User: The target is acyl-CoA hydrolase from Bacillota.

Target sequence: MMKDTITFRYRMSDRDVFYGGGVVNGARSITLMEDAAKRLMAKTFGNTGRCVEVKKVRLYTPCFAGDYMEYIAGIRKQEGNKVLIEVRSFKIIEVPTDPPYPSSIDVLENPPLSTVVQFWYEY

Starting binder: GSELVVVPLKDKALRRALKRFSKTVSKRDLQNLEGFFYWLKGSDLKKFDMEMKDKKGNIVIFRLIRPPN

The predicted pose of the binder on its target:
């Protein structure tokens, strides 16, 4: 189990959407995930470091304006001054597609994984 | 099954990849993918792999590479 992690939540707004249809821009998504990685680097090593490689990106489900997201960053391994950080994002609250009331929201009991990114950082 | 697609980090190649998959990947997934493409293009990173599912559930892997100058 990774001892050092960073977890934060972020509500997607209309300002996070680049195109019509309500889908949050992928560049905005990875920027938030990079912030999580840098916060973890600062917490663990006292240095935000520099991203030198993105090992993989897995796209499972997009997120939309109005969604509440949770980002979890943890260290997968370290090789000297290089640190492999994995960030996972989850959709924890969403606006229902066909709500029984105008203000309805869904709190997801088993939040779906939205995106996974692995970053190599150096410090 | 999965499909591997190698895409140079150049505007023309990125737009061609998006157009090629415009009917097999949902519109919302395509918009999300485009944001990631241009984020990487704007960075100094050399390569990475990006994985997603198409409309039929098949896995598509985009291997993005920065060509030498």
């Amino acid at each position: 189990m990774m001892k050092d992690t960073i977890t934060f939540r972020y509500r997607m707004s209309d300002r996070d959407v680049f195109y019509g249809g309500g889908v949050v821009n992928g560049a905005r998504s990875i920027t938030l995930m990079e912030d999580a990685a840098k916060r973890l680097m600062a917490k663990t090593f006292g240095n935000t470091g520099r991203c030198v490689e993105v090992k993989k990106v897995r796209l499972y489900t997009p997120c939309f304006a109005g969604d509440y997201m949770e980002y979890i960053a943890g260290i997968r391994k370290q090789e000297g001054n290089k640190v492999l950080i994995e960030v996972r994002s989850f959709k924890i609250i969403e606006v229902p597609t066909d709500p029984p009331y105008p203000s309805s929201i869904d709190v997801l009991e088993n939040p779906p994984l939205s995106t996974v990114v692995q970053f190599w950082y150096e410090y | 099954g999965s499909e591997l697609v190698v895409v140079p980090l150049k505007d023309k190649a990125l737009r061609r990849a998006l157009k090629r998959f415009s009917k097999t990947v949902s519109k919302r997934d395509l918009q999300n993918l485009e944001g990631f493409f241009y984020w990487l293009k704007g960075s100094d990173l050399k390569k990475f792999d990006m994985e997603m599912k198409d409309k039929k559930g098949n896995i598509v892997i985009f291997r993005l590479i920065r060509p030498p100058n």

Expert: The structures and the effects on binding are all computed, not measured.

User: The binder's N32, in its second helix, hydrogen-bonds to the backbone of target G26. Does N32I make it a weaker binder?

Expert: No, it is predicted to be a far stronger one. I32 gives up the hydrogen bond and packs against target V23, L59 and P62, a nonpolar patch that probably suits a hydrocarbon better than an amide. Nearby contacts shift too: target L59 gains binder D29 and loses binder F36. This design becomes the template for further mutations.

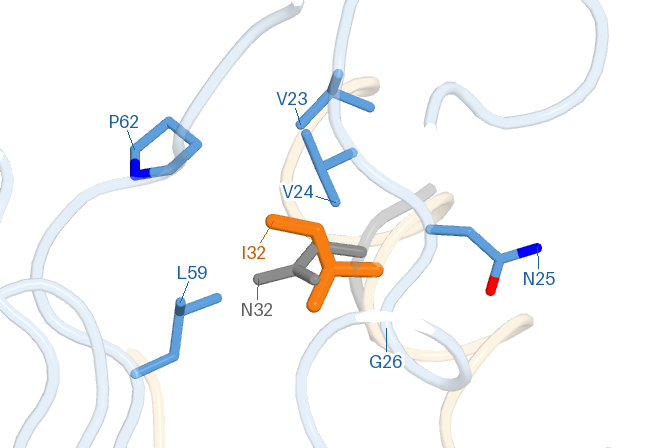
N32I, with the old side chain in gray, the new one in orange, and target residues including V23, G26, L59 and P62 in blue. Throughout, dashed lines are the polar contacts of just the one model drawn; some don't hold up in repeat predictions, and the text doesn't count them.

User: F48, on the binder's second strand, rests against target V54 and V57. Would F48Y bind any differently from the template?

Expert: Yes, far more weakly by prediction, with no reliable placement on the target. Tyrosine adds only a hydroxyl, so the likely cost is extra length and polarity beside two valines.

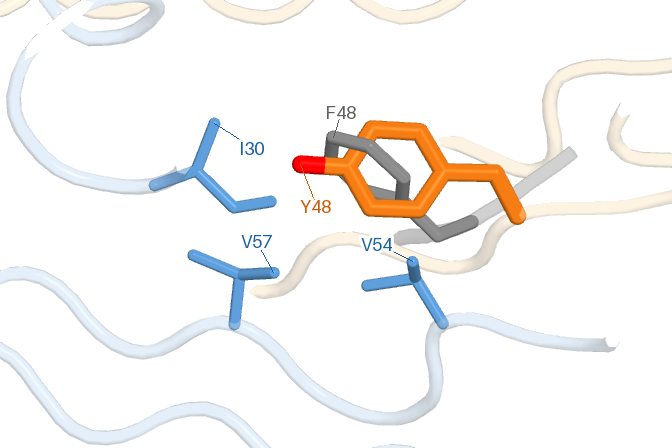
F48Y beside target I30, V54 and V57.

User: Binder D49 makes a backbone hydrogen bond with target V57. How does D49W compare with the template in affinity?

Expert: Its predicted affinity falls far short, and its position on the target is uncertain. Tryptophan could make the same backbone bond, so that contact does not explain the loss. Perhaps a small acidic residue is better suited to the nearby target lysines.

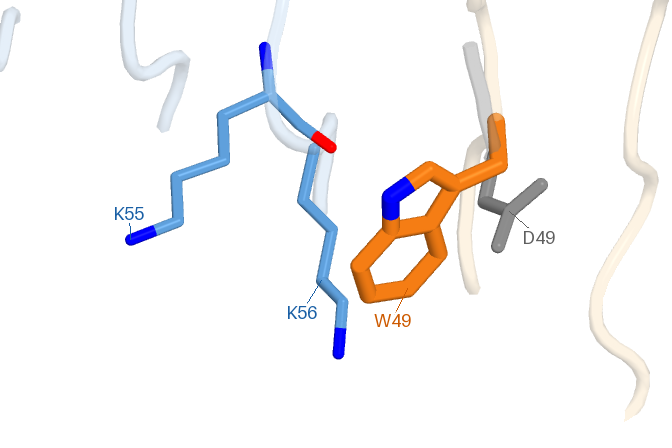
D49W laid onto the template's pose, near target K55 and K56.

User: F36, in the binder's second helix, contacts target G26, I30 and V57. Would F36S be a stronger or a weaker candidate?

Expert: Much weaker, the predictions suggest, and no convincing complex emerges. Serine is probably too small and polar to cover this nonpolar surface between a target helix and strand.

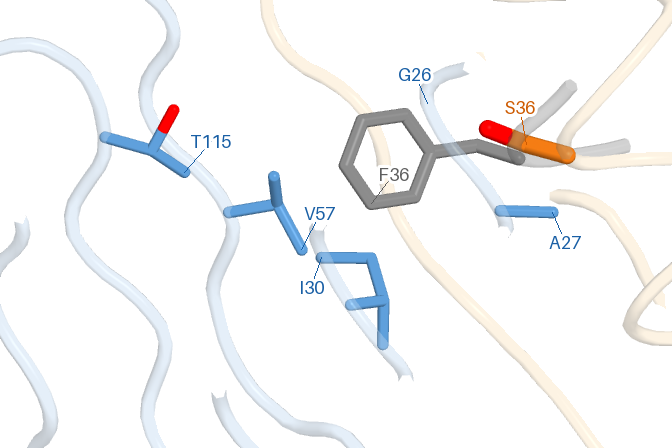
F36S with target G26, I30 and V57.

User: In the same helix, Q31 lies against target F18 and V23. Will the target be bound less tightly after Q31I?

Expert: Yes, less tightly, as modelled. I31 keeps target V23 and trades F18 for Y19. That exchange does not clearly account for the drop, but a more hydrophobic side chain is evidently not enough to help here.

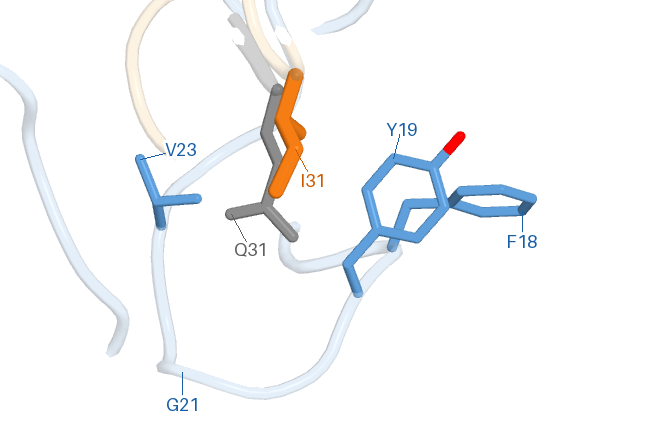
Q31I among target F18, Y19 and V23.

User: The template's I32 touches target V23, L59 and P62. Predict the consequence of I32V for target engagement.

Expert: Much stronger engagement is expected. V32 holds on to target L59 and P62 but no longer reaches V23, and binder Q31 leaves target F18. A gain despite lost contacts suggests a tight space that the smaller side chain fits more comfortably. The template now carries V32.

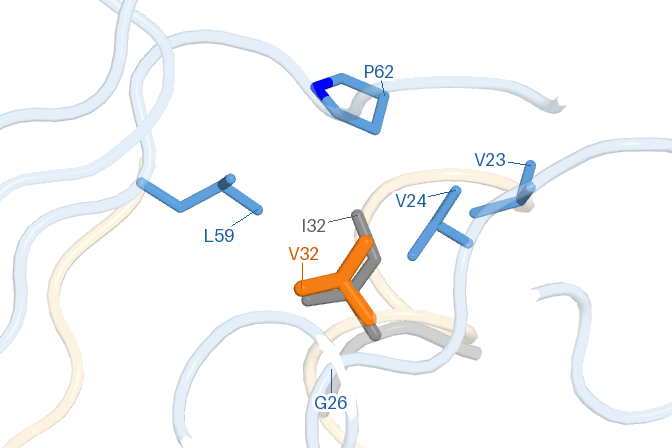
I32V with target V23, L59 and P62.

User: M52, on the binder's second strand, leans on target L59. Does M52V weaken binding?

Expert: Yes, predicted binding is far weaker. V52 still touches target L59, but binder V32 loses target P62 and binder M50 loses target V57. Methionine's length and flexibility may let these neighbours settle in a way that valine does not.

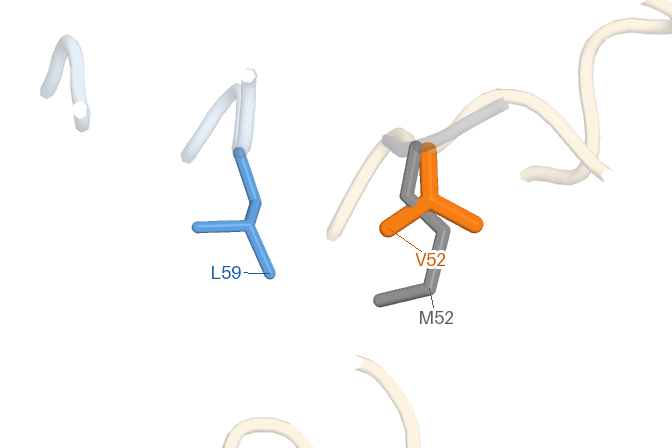
M52V next to target L59.

User: Binder D49 pairs with the backbone of target V57. Would D49I leave binding any different?

Expert: Yes, it is computed to be much weaker. The backbone bond survives, but binder F48 slips off target V57 and binder M50 off target L59. Since tryptophan also fares badly, aspartate's charge or polarity may matter, although no salt bridge is seen.

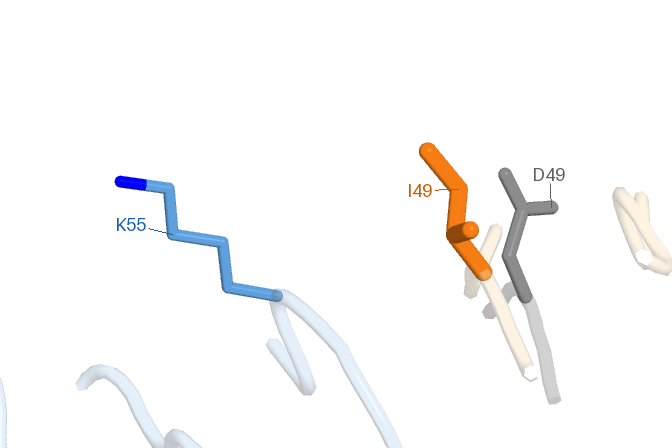
D49I near target K55.

User: Binder E51 makes backbone hydrogen bonds with target V57 and L59, and lies along R58 in a salt bridge. How does E51G compare with the template?

Expert: It falls far short in predicted affinity, with no dependable binding arrangement. Glycine removes the charged side chain and favors strands poorly, so both the salt bridge and the backbone pairing probably suffer.

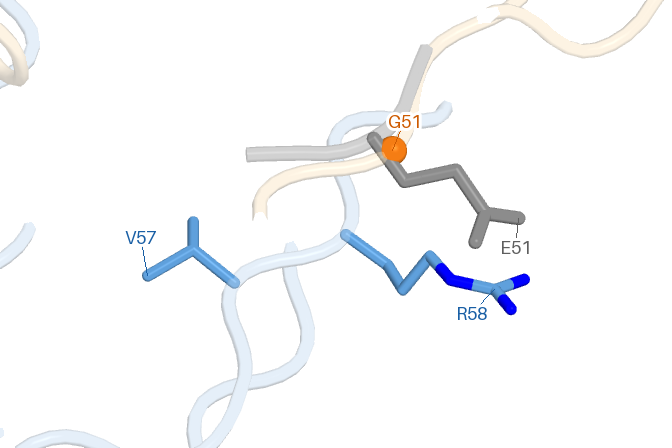
E51G with target V57 and R58.

User: Binder V32 sits against target L59 and P62. Would V32L make a stronger or a weaker candidate?

Expert: A far weaker one, by prediction, and the binder finds no clear seat. Leucine is the same size as isoleucine but branches farther from the backbone, so shape seems to matter along with size. Compact valine appears to fit best.

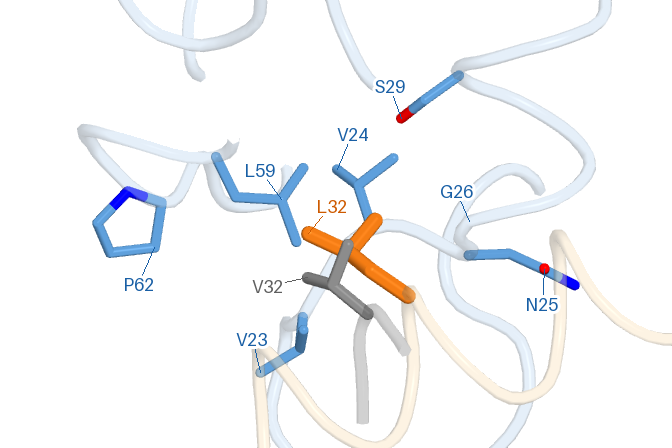
V32L amid target V23, G26, L59 and P62.

User: G35, in the binder's second helix, only grazes target N25, G26 and A27. Will the target be held less tightly after G35I?

Expert: Yes, far less tightly in the predictions, which yield no trustworthy complex. Having no side chain probably lets glycine bring the helix close to the target, leaving little room for isoleucine.

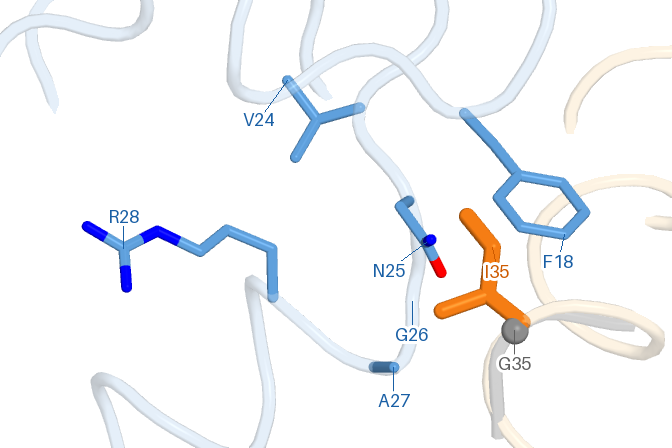
G35I laid onto the template's pose, by target N25, G26 and A27.

User: Binder F48 contacts target V54 and V57. What is the likely consequence of F48L for engagement?

Expert: Stronger engagement is predicted. L48 touches the same two valines, so the gain may come from a smaller aliphatic side chain fitting them better than a rigid ring. L48 joins V32 in the template.

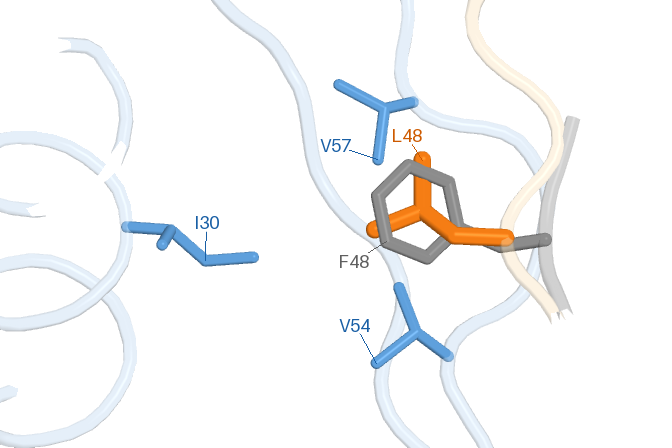
F48L beside target I30, V54 and V57.

User: In this template, E51 forms salt bridges with target K56 and R58 as well as its backbone bonds. Does E51R make a weaker binder?

Expert: Yes, a far weaker one as computed, without a well-defined bound position. Arginine puts a positive charge beside two positive target residues, likely turning attraction into repulsion. Together with glycine, it points to a need for the acidic side chain.

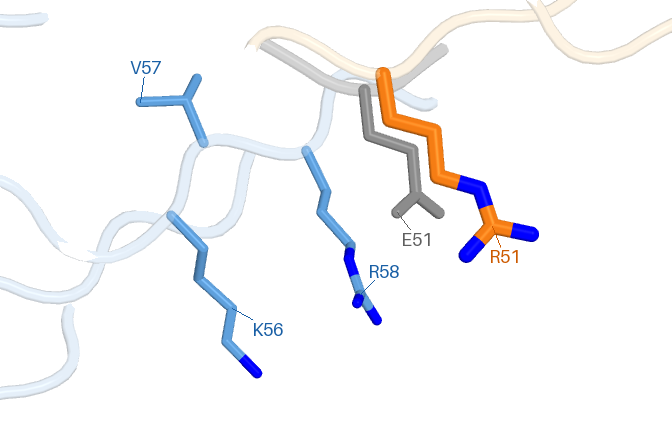
E51R with target K56, V57 and R58.

User: Binder F36 covers target G26, I30 and V57. Would F36I bind any differently?

Expert: No, predicted binding is essentially the same. I36 keeps target G26 and I30 but not V57, and binder V32 loses target P62. Set against serine, this suggests that hydrophobic bulk matters more than the ring itself. The template keeps F36.

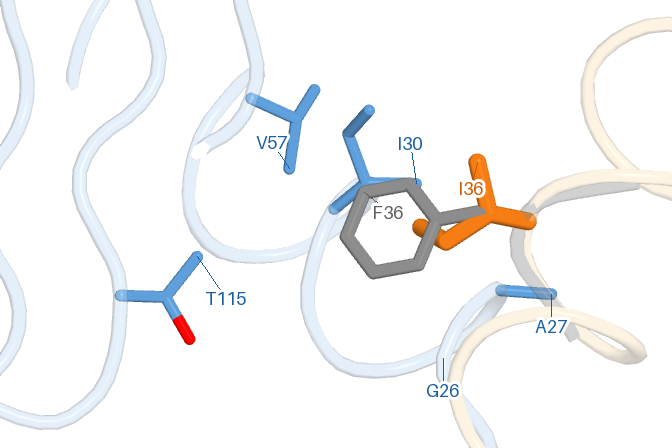
F36I with target G26, I30 and V57.

User: M50, on the binder's second strand, reaches target V57 and L59. How does M50V compare in affinity?

Expert: Its modelled affinity closely matches the template's. V50 merely brushes target V57, and binder V32 again loses target P62. The packing of M50 thus seems dispensable, and losing P62 is unlikely by itself to explain the M52V result. M50 stays.

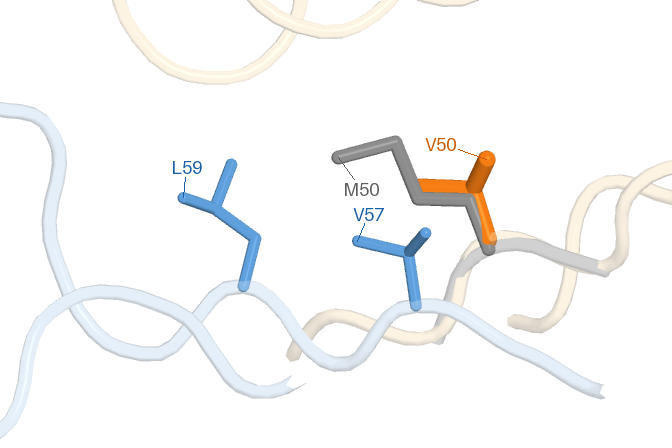
M50V next to target V57 and L59.

User: Binder G35 lies just within reach of target N25, G26 and A27. Would G35V be stronger or weaker?

Expert: Far weaker, it seems from the predictions, with no credible docking. Valine is smaller than isoleucine but probably still crowds the target, and both are branched right beside the backbone.

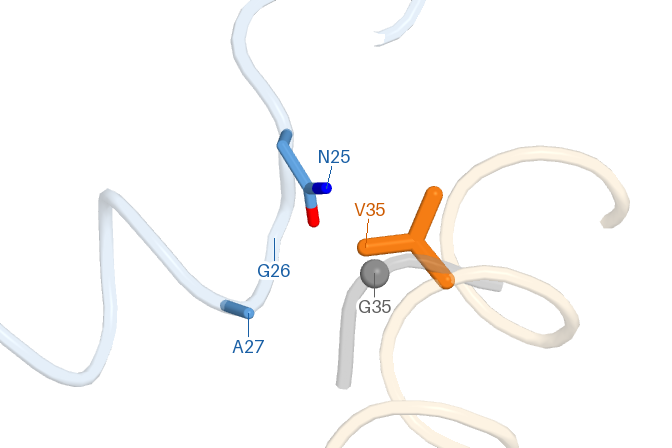
G35V by target N25, G26 and A27.

User: At that same lightly touching glycine, will G35E loosen the hold on the target?

Expert: Yes, a much looser hold is expected. E35 does contact target F18, N25 and G26, but binder D29 loses target L59 and binder V32 loses target P62. Making room for a side chain, charged or nonpolar, probably displaces the helix.

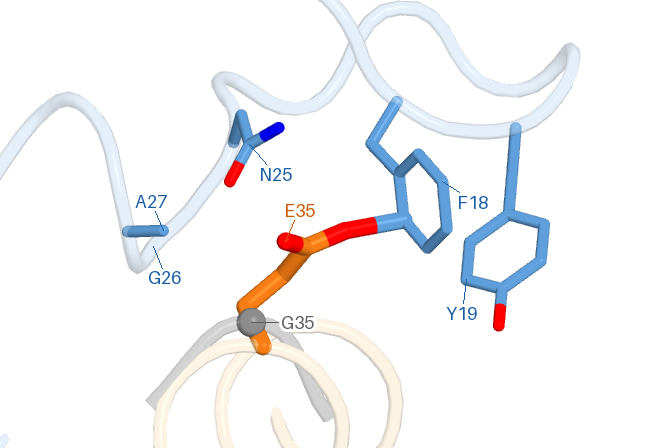
G35E among target F18, N25 and G26.

User: The template's L48 rests on target V54 and V57. Predict the effect of L48Y on engagement.

Expert: Engagement is predicted to be much weaker. Y48 still meets both valines and binder L45 gains target V54, but binder M50 and M52 both lose target L59. Accommodating the long, polar-tipped ring may shift the strand, consistent with F48Y.

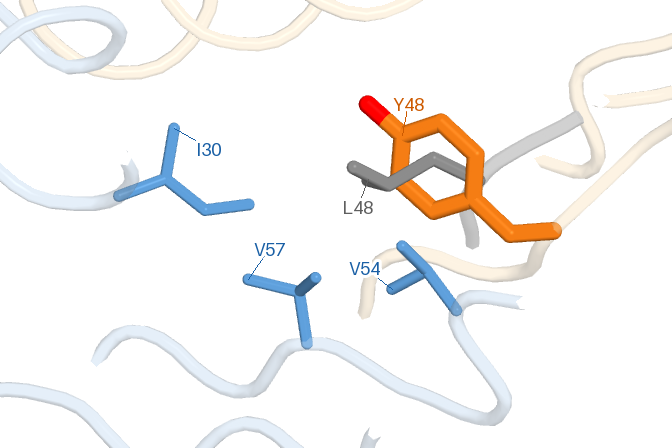
L48Y beside target I30, V54 and V57.

User: With binder L48 on those same target valines, does L48M weaken binding?

Expert: No, computed binding is about unchanged. M48 also contacts target V54 and V57, supporting the idea that this spot prefers a nonpolar side chain without a ring. The template keeps L48.

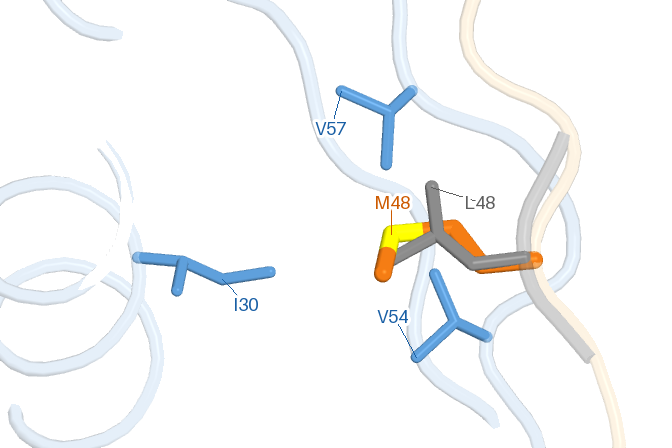
L48M with target I30, V54 and V57.

User: Which design ranks best overall?

Expert: The one carrying N32V/F48L, which is predicted to bind far better than the start and has a confidently modelled interface.

Its sequence: GSELVVVPLKDKALRRALKRFSKTVSKRDLQVLEGFFYWLKGSDLKKLDMEMKDKKGNIVIFRLIRPPN

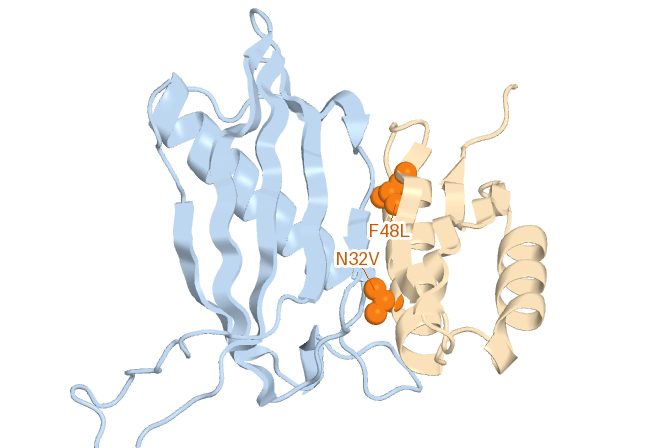
The whole complex, with the target in pale blue, the binder in pale orange and the N32V/F48L side chains as orange spheres.

User: What does this target want from a binder?

Expert: The predictions favor a helix lying close against a nonpolar surface, beside a strand that pairs with the target's backbone. On the binder's helix, that means a compact valine at 32 against target L59 and P62, glycine at 35, and a sizeable hydrophobic residue, phenylalanine or isoleucine, at 36 over target G26 and I30. Binder R28, D29, W39 and L45 also make contacts, but their preferences are untested.

On the binder's strand, positions 49 and 51 supply the backbone bonds to target V57 and L59. Both do best with their acidic residues, and E51 forms salt bridges with target K56 and R58. Leucine or methionine suits position 48 against target V54 and V57, methionine is favored over valine at 52, and position 50 accepts either.

The predictions argue against leucine or asparagine at 32, valine, isoleucine or glutamate at 35, serine at 36, tyrosine at 48, bulky hydrophobic residues at 49, and removing or reversing the charge at 51. Isoleucine at 31 carries a smaller but clear cost.